# Antibody side chains against a Mycetocola ArsR regulator

The target was an ArsR family transcriptional regulator from Mycetocola.

Target sequence: MLTIASRVDVMNRLGRAMADPTRSRILMMLLDAPSYPAVLSRELELTRSNVSNHLSCLRDCGIVVAEPEGRQTRYEIADPHLTAALNMLVEITLAVDENAACIDPACAVPGCCEPGADA

Starting antibody Fv, numbered sequentially along each chain: VH: QVQLQESGPGLVAPSQSLSITCTVSGFLLESADMNWVRQPPGKGLEWLGMIRGNGDTDYNSALKSRLSISKDNSKSQVFLKMNSLHTDDTARYYCARLYRYAFDYWGQGTTLTVSS VL: DIVLTQSPASLSASVGETVTITCRASGNIDKKLAWYQQKQGKSPQLLVYYADILADGVPSRFSGSGSGTQYSLKINSLQPDDFGSYYCQHSDGKLSTFGGGTKLEIK

Structure prediction before any mutation:
């Protein structure tokens, strides 16, 4: 049985999902349309197992849903409001200092940039 | 950029068959749910059927016996075939993509007139 | 199969007024309802999907609402360019259907 995540939990799940470049590329593909592991593997030049692992992570976070479609599994973003929000997020422009650490082990901010717990 | 364009015969006699092609660009047809919708002159919109990314089809139950939708992913084309035409089939025929339970992209439509 | 009953069939209003068009479904459609605007001789254009999400580029004076079987499209501060026909639509991911349409005429 699925339950509704708290607003803080939603934010945390999205952050963990987007922190991986490969999962971000997969999410970008799903913003345009539902997709299939074979299509994602081909278009993103990733192995089928790599795609399947990332899709499982996204599904376990509640971000995507999987639906059997004959011999294939169709994936799409679980909530149309999430799709709309992510489309707005990709419009953001960040001015970055390439010499400044961004939440990595070299970051000098006390207590802020420690490596997070990956499962 | 996304484009959908219908092409068809324009004029067809009753009892014959219709074949209309939708050519798409700007997205992968093999991941898309493509639909056909028609609109008789001065009337509302009527959904005809859908072909999903995997090739499965669903049709308007009232027209199912006369309809066939197919596609060619390599040519980015979707096909509508309708048999046993009558004058009531006169309409503008659209192809459209279903995404997030809505038709987000539409072609300009092609007019079919069924007349002796 | 889901049937959508759209009302009113036609509506006249003045520029600057607020109008509401309704769409009633024959069963629960769980917010899987969209609204389209169609101007004379043109293809339909998506306004609202999933009952209340505005499509890209649609002015904020358009809004959708509803749940279950009852849905509405609201147009605030009606502009001359808003005249035309409006349709609601439902899809469950397999089958789709349209409401009968509403003609909106600007006085």
């Amino acid at each position: 049985m699925l339950t509704i995540a708290s607003r803080v939990d939603v934010m945390n799940r999205l952050g963990r999902a987007m922190a991986d470049p490969t999962r971000s590329r997969i999410l970008m593909m799903l913003l345009d349309a539902p997709s299939y592991p074979a299509v994602l593997s081909r278009e993103l030049e990733l192995t089928r197992s790599n795609v399947s692992n990332h899709l499982s992570c996204l599904r376990d976070c509640g971000i995507v849903v999987a639906e059997p479609e004959g011999r294939q599994t169709r994936y799409e973003i679980a909530d149309p409001h999430l799709t709309a929000a992510l489309n707005m997020l990709v419009e953001i422009t960040l001015a970055v200092d390439e010499n400044a650490a961004c939440i990595d082990p070299a970051c000098a901010v006390p207590g802020c940039c420690e490596p997070g717990a990956d499962a | 950029q996304v484009q959908l364009q219908e092409s068809g015969p324009g004029l067809v006699a009753p009892s014959q068959s219709l074949s209309i092609t939708c050519t798409v660009s700007g997205f992968l047809l093999e991941s898309a749910d493509m639909n056909w919708v028609r609109q008789p002159p001065g009337k509302g919109l009527e959904w005809l059927g859908m072909i999903r990314g995997n090739g499965d089809t669903d049709y308007n139950s009232a027209l199912k016996s006369r309809l066939s939708i197919s596609k060619d992913n390599s040519k980015s084309q979707v096909f509508l075939k309708m048999n046993s035409l009558h004058t009531d089939d006169t309409a503008r025929y659209y192809c459209a993509r279903l995404y997030r339970y809505a038709f987000d992209y539409w072609g300009q439509g092609t007019t079919l007139t069924v007349s002796s | 199969d889901i049937v959508l009953t759209q009302s009113p069939a036609s509506l006249s209003a003045s520029v600057g007024e607020t109008v509401t068009i309704t769409c009633r479904a024959s069963g629960n459609i769980d917010k899987k309802l969209a609204w389209y605007q169609q101007k004379q001789g043109k293809s339909p254009q998506l306004l609202v999907y999933y009952a209340d999400i505005l499509a890209d580029g649609v002015p904020s004076r358009f809004s959708g609402s509803g749940s279950g079987t009852q849905y509405s499209l609201k147009i605030n501060s009606l502009q001359p360019d808003d005249f035309g026909s409006y349709y609601c639509q439902h899809s469950d991911g397999k089958l789709s259907t349209f409401g009968g349409g509403t003609k909106l005429e600007i006085k």

Every complex described here was modeled, and every binding outcome is a prediction rather than a measurement.

## Heavy-chain contacts with target Arg74 and Arg42

The first round put alanine in place of heavy Asp33, phenylalanine in place of heavy Tyr99 and valine in place of light Tyr49. The combination was predicted to be unfavorable for binding. Asp33 had formed a salt bridge with target Arg74, and Tyr99 had hydrogen-bonded to the backbone of target Leu30 and Leu31. Neither new side chain could do likewise, while framework Tyr49 had only grazed the target. The variant had no reliable pose, and no single replacement could be blamed.

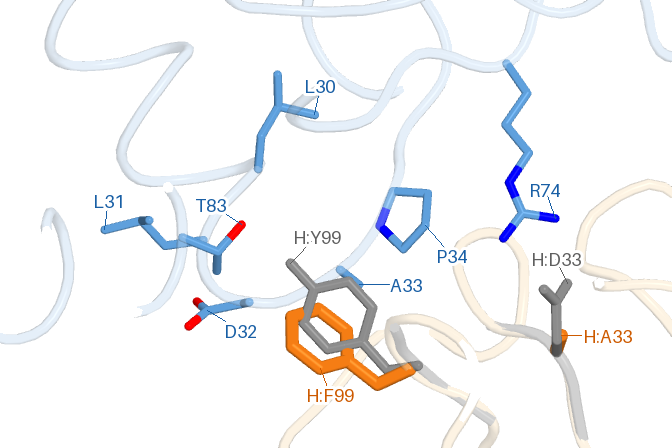
Heavy Phe99 and Ala33, laid onto the earlier pose near target Leu30 to Pro34 and Arg74, with old side chains gray, new ones orange and target residues blue. Throughout, dashed lines are the polar contacts of just the one model drawn; the text follows the consensus of the predictions, so the two can differ.

With glycine in place of heavy Glu30, predicted binding suffered. This CDR-H1 glutamate had rested on target Val39 and paired with Arg42. Glycine offered neither bulk nor charge, which may explain why the complex could not be modeled confidently.

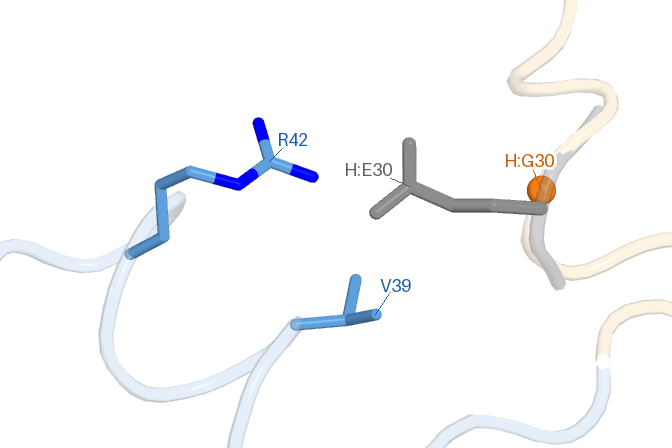
Glycine in place of heavy Glu30, with target Val39 and Arg42.

## The light chain at target Pro80 and His81

Next to the working design, still the starting sequence, a variant with proline in place of light Ile53 was predicted to bind worse. The CDR-L2 isoleucine had lain against target Pro80 and His81. Proline, shorter and more restrictive, may have distorted the loop, and no dependable pose emerged.

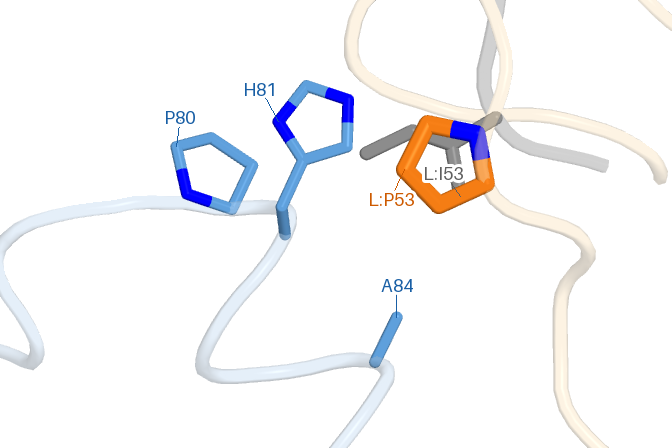
Proline in place of light Ile53, with target Pro80, His81 and Ala84.

With leucine in place of light Ile53, predicted binding remained about the same. Leucine covered the same two target residues, suggesting that either hydrophobic shape suited the spot. The working design kept isoleucine.

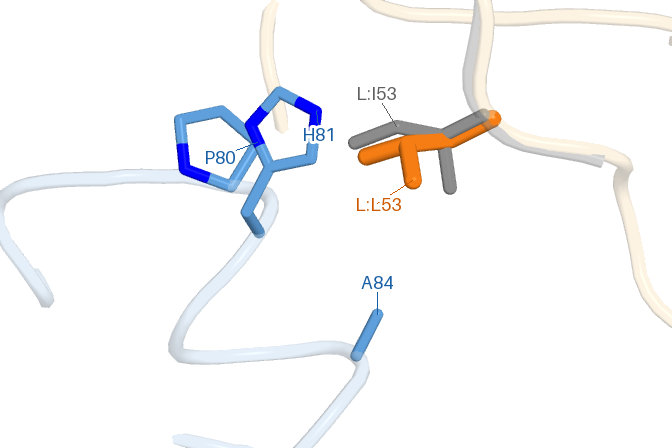
Leucine in place of light Ile53, with target Pro80, His81 and Ala84.

## Across the heavy-chain loops

Tyrosine in place of heavy Leu28 was computed to be unfavorable for binding. Leucine had leaned on target Glu43, and the larger ring may not have fitted there, although the variant's pose was too uncertain to tell.

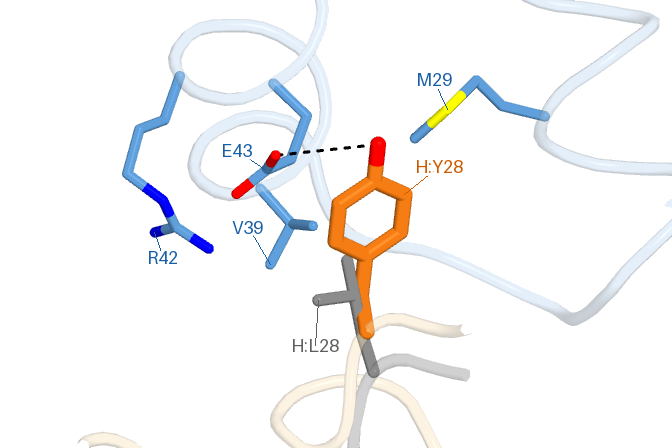
Tyrosine in place of heavy Leu28, with target Val39, Arg42 and Glu43.

When leucine went in place of heavy Asn54 and arginine in place of light Tyr49, modeled binding suffered. Asn54, in CDR-H2, had hydrogen-bonded to target Glu69, which a leucine side chain cannot do. The arginine also added charge at the interface's edge. With no trustworthy pose, their effects could not be separated.

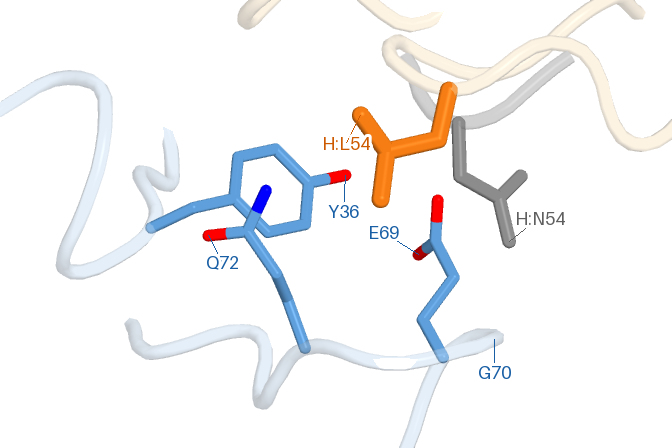
Leucine in place of heavy Asn54, with target Tyr36, Glu69 and Gln72.

A variant with proline in place of heavy Arg97 was expected to bind worse than the working design. Arg97 had hydrogen-bonded to the backbone of target Asp32. Proline could not donate such a bond and may have bent the base of CDR-H3. The model settled on no convincing pose, and the starting sequence stayed.

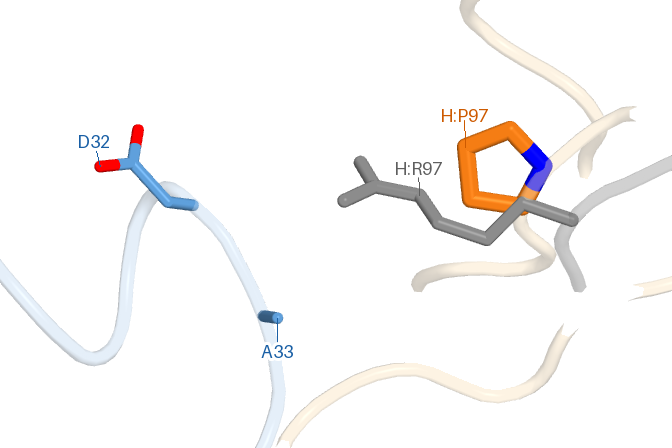
Proline in place of heavy Arg97, with target Asp32 and Ala33.

## CDR-H1 and CDR-H2 at target Tyr36 and Glu69

With threonine in place of heavy Ser31 and serine in place of heavy Asn54, predicted binding improved. Ser31 had only brushed the target, whereas threonine, with its extra methyl group, packed against Ser35, Tyr36 and Val39. Ser54 kept the hydrogen bond to target Glu69 and added backbone bonds to Glu69 and Tyr36. Heavy Arg52 and Asp56 also came against Glu69, the aspartate despite its like charge, while heavy Tyr99 lost its packing on target Leu31. A closer fit of both loops may have been responsible, and both replacements entered the working design.

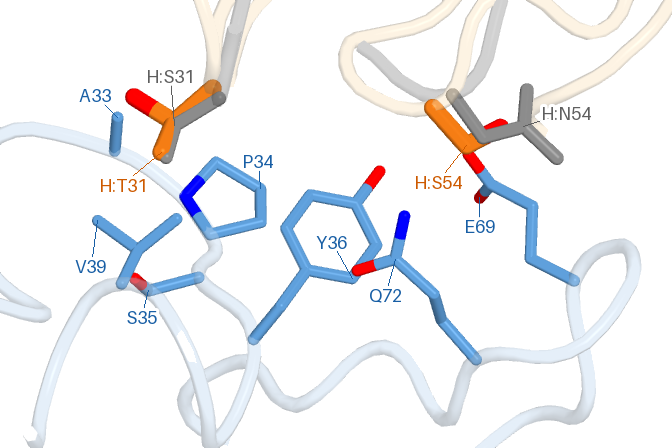
Threonine in place of heavy Ser31 and serine in place of heavy Asn54, with target Ser35, Tyr36, Val39 and Glu69.

Serine in place of heavy Arg52 was predicted to be unfavorable for binding. Arginine had formed a salt bridge with target Glu69, which serine scarcely reached. Heavy Asp33 now sat near that glutamate instead of heavy Asp56. The lost positive charge apparently outweighed any relief of repulsion from target Arg74, so Arg52 stayed.

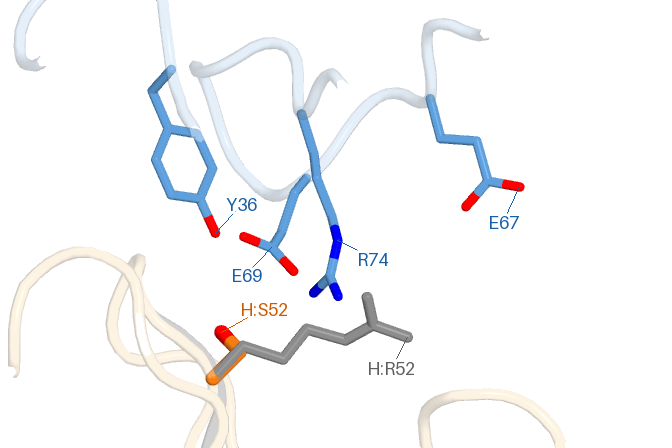
Serine in place of heavy Arg52, with target Glu67, Glu69 and Arg74.

With asparagine in place of heavy Asp58, computed binding improved. Neither residue touched the target steadily, and heavy Ser54 lost its backbone bond to target Tyr36, so the contacts did not explain the gain. Asn58 was carried forward.

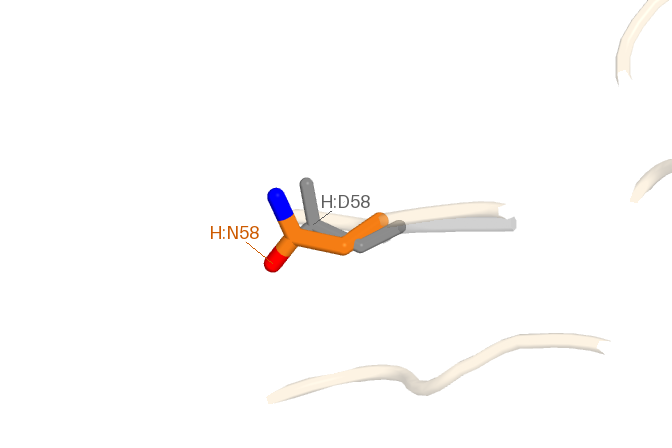
Asparagine in place of heavy Asp58, with no target residue close enough to draw.

## CDR-H3 and the neighboring loops

Next to the working design, a variant with glutamine in place of heavy Arg100 was predicted to bind better. Arginine had packed against target Pro80 and Thr83. Glutamine kept that packing and added hydrogen bonds to Thr83 and the backbone of Ile77. The shorter, neutral side chain seemed better placed to reach these partners, and it was retained.

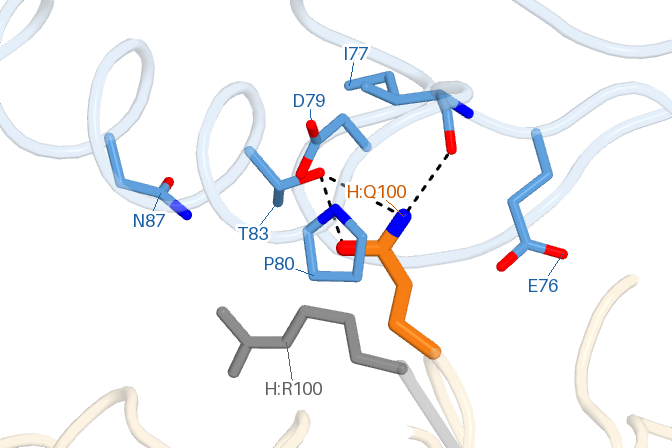
Glutamine in place of heavy Arg100, with target Ile77, Pro80 and Thr83.

The next round put proline in place of heavy Thr31, asparagine in place of heavy Asp104 and alanine in place of light Lys31. Predicted binding improved. Proline covered target Ser35, Tyr36 and Val39 as threonine had, perhaps while stiffening CDR-H1. Heavy position 104 made no steady contact either way, alanine gave up the lysine's faint touch on target His81, and heavy Asp56 lost contacts with target Glu69 and Gly70. The contacts offered no clear cause, and all three replacements were kept together.

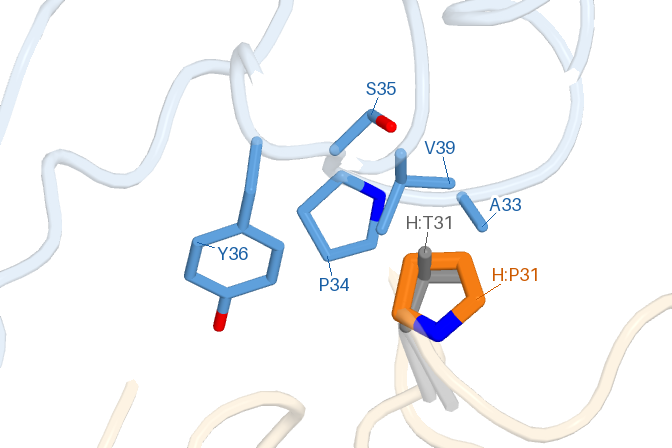
Proline in place of heavy Thr31, with target Ser35, Tyr36 and Val39.

Alanine in place of heavy Asp33, arginine in place of heavy Ser54 and histidine in place of heavy Tyr101 were together predicted to be highly unfavorable for binding. Alanine lost the salt bridge to target Arg74. Arginine spread across target Tyr36, Glu69 and Gln72 and kept the backbone bond to Glu69, but lost serine's side-chain bond and gained no salt bridge. Histidine dropped tyrosine's slight contact with target Glu76 and Pro80. The missing polar bonds were plausible causes, though neither was tested alone. None of the replacements was kept.

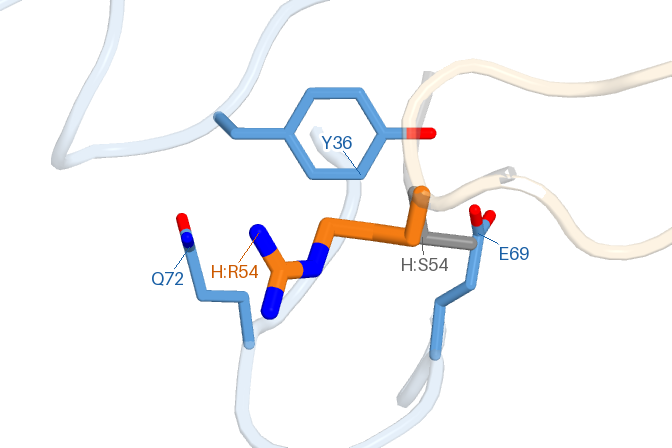
Arginine in place of heavy Ser54, with target Tyr36, Glu69 and Gln72.

## Target Glu67, His81 and Val39

With tyrosine in place of heavy Arg52, modeled binding suffered. Arginine by now bridged both target Glu67 and Glu69. Tyrosine merely rested on Glu69, and light Lys94 lost its own salt bridge to Glu67. Since small and large neutral residues had both fared worse, charge probably mattered here, and arginine stayed.

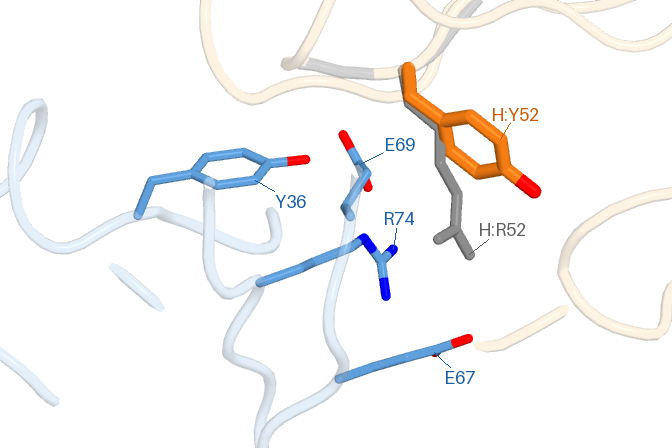
Tyrosine in place of heavy Arg52, with target Glu67, Glu69 and Arg74.

A variant with lysine in place of light Tyr50 was expected to bind worse than the working design. The ring had covered target Pro80 and His81, while lysine packed only on Pro80. Light Tyr49 gained contact with Pro80, apparently without making up for the loss at His81. Tyr50 remained.

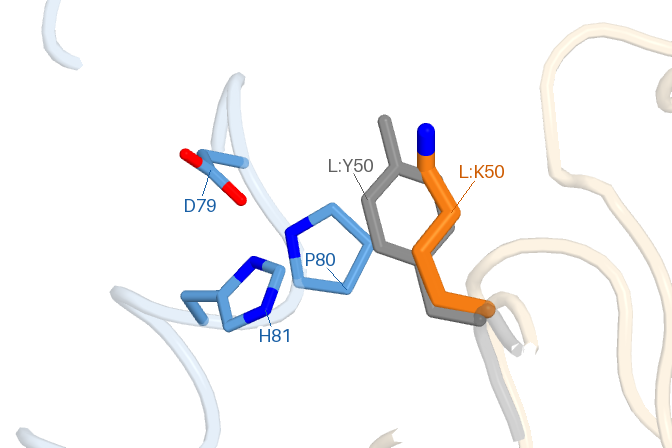
Lysine in place of light Tyr50, with target Pro80 and His81.

With tyrosine in place of heavy Pro31, predicted binding deteriorated. Tyrosine kept target Ser35 and Tyr36 but traded Val39 for Ala33. Heavy Glu30 also lost its packing on Val39, heavy Gly53 its backbone bond to Tyr36, and heavy Tyr99 its packing on Leu31. The bulky ring probably displaced its neighbors, and proline stayed.

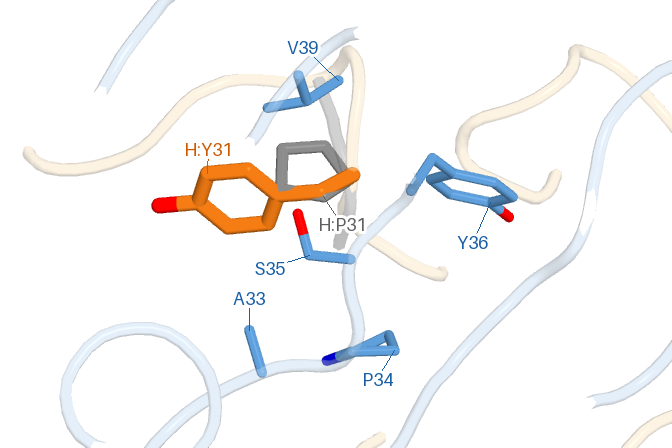
Tyrosine in place of heavy Pro31, with target Ala33, Ser35, Tyr36 and Val39.

## The whole interface

The best design carried heavy Pro31, Ser54, Asn58, Gln100 and Asn104, together with light Ala31. It had a confidently modeled interface and was predicted to bind far better than the starting antibody.

Its sequence was: VH: QVQLQESGPGLVAPSQSLSITCTVSGFLLEPADMNWVRQPPGKGLEWLGMIRGSGDTNYNSALKSRLSISKDNSKSQVFLKMNSLHTDDTARYYCARLYQYAFNYWGQGTTLTVSS VL: DIVLTQSPASLSASVGETVTITCRASGNIDAKLAWYQQKQGKSPQLLVYYADILADGVPSRFSGSGSGTQYSLKINSLQPDDFGSYYCQHSDGKLSTFGGGTKLEIK

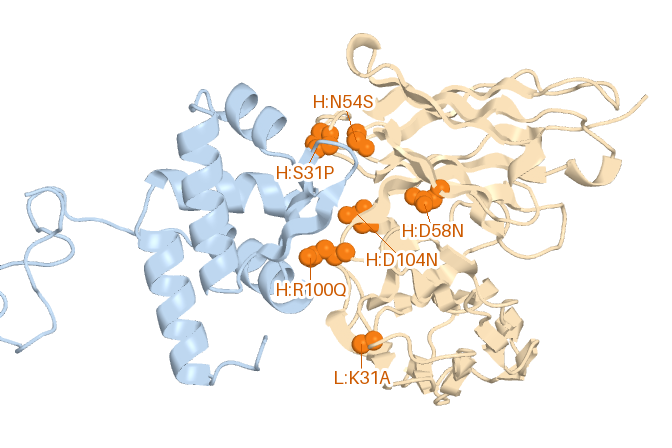
The final complex, with the target pale blue, the antibody pale orange and side chains differing from the start as orange spheres.

The predictions favored matching the target's charges: heavy Glu30 against Arg42, heavy Asp33 against Arg74, heavy Arg52 against Glu67 and Glu69, and light Lys94 against Glu67. They favored compact residues at heavy 31, against target Ser35, Tyr36 and Val39, and at heavy 54, where serine hydrogen-bonded to Glu69, though the gains at both came in combined rounds.

In CDR-H3, they favored hydrogen-bonding side chains: Arg97 and Tyr99 for the backbone of target Asp32 and Leu30, and neutral Gln100 for Ile77 and Thr83. Target Pro80 and His81 were best served by an aromatic ring at light 50 and isoleucine or leucine at light 53, with light Asp52 bonding to His81.

The predictions argued against removing the heavy-chain salt bridges, placing tyrosine at heavy 28 or 31, putting lysine at light 50, and introducing proline at heavy 97 or light 53.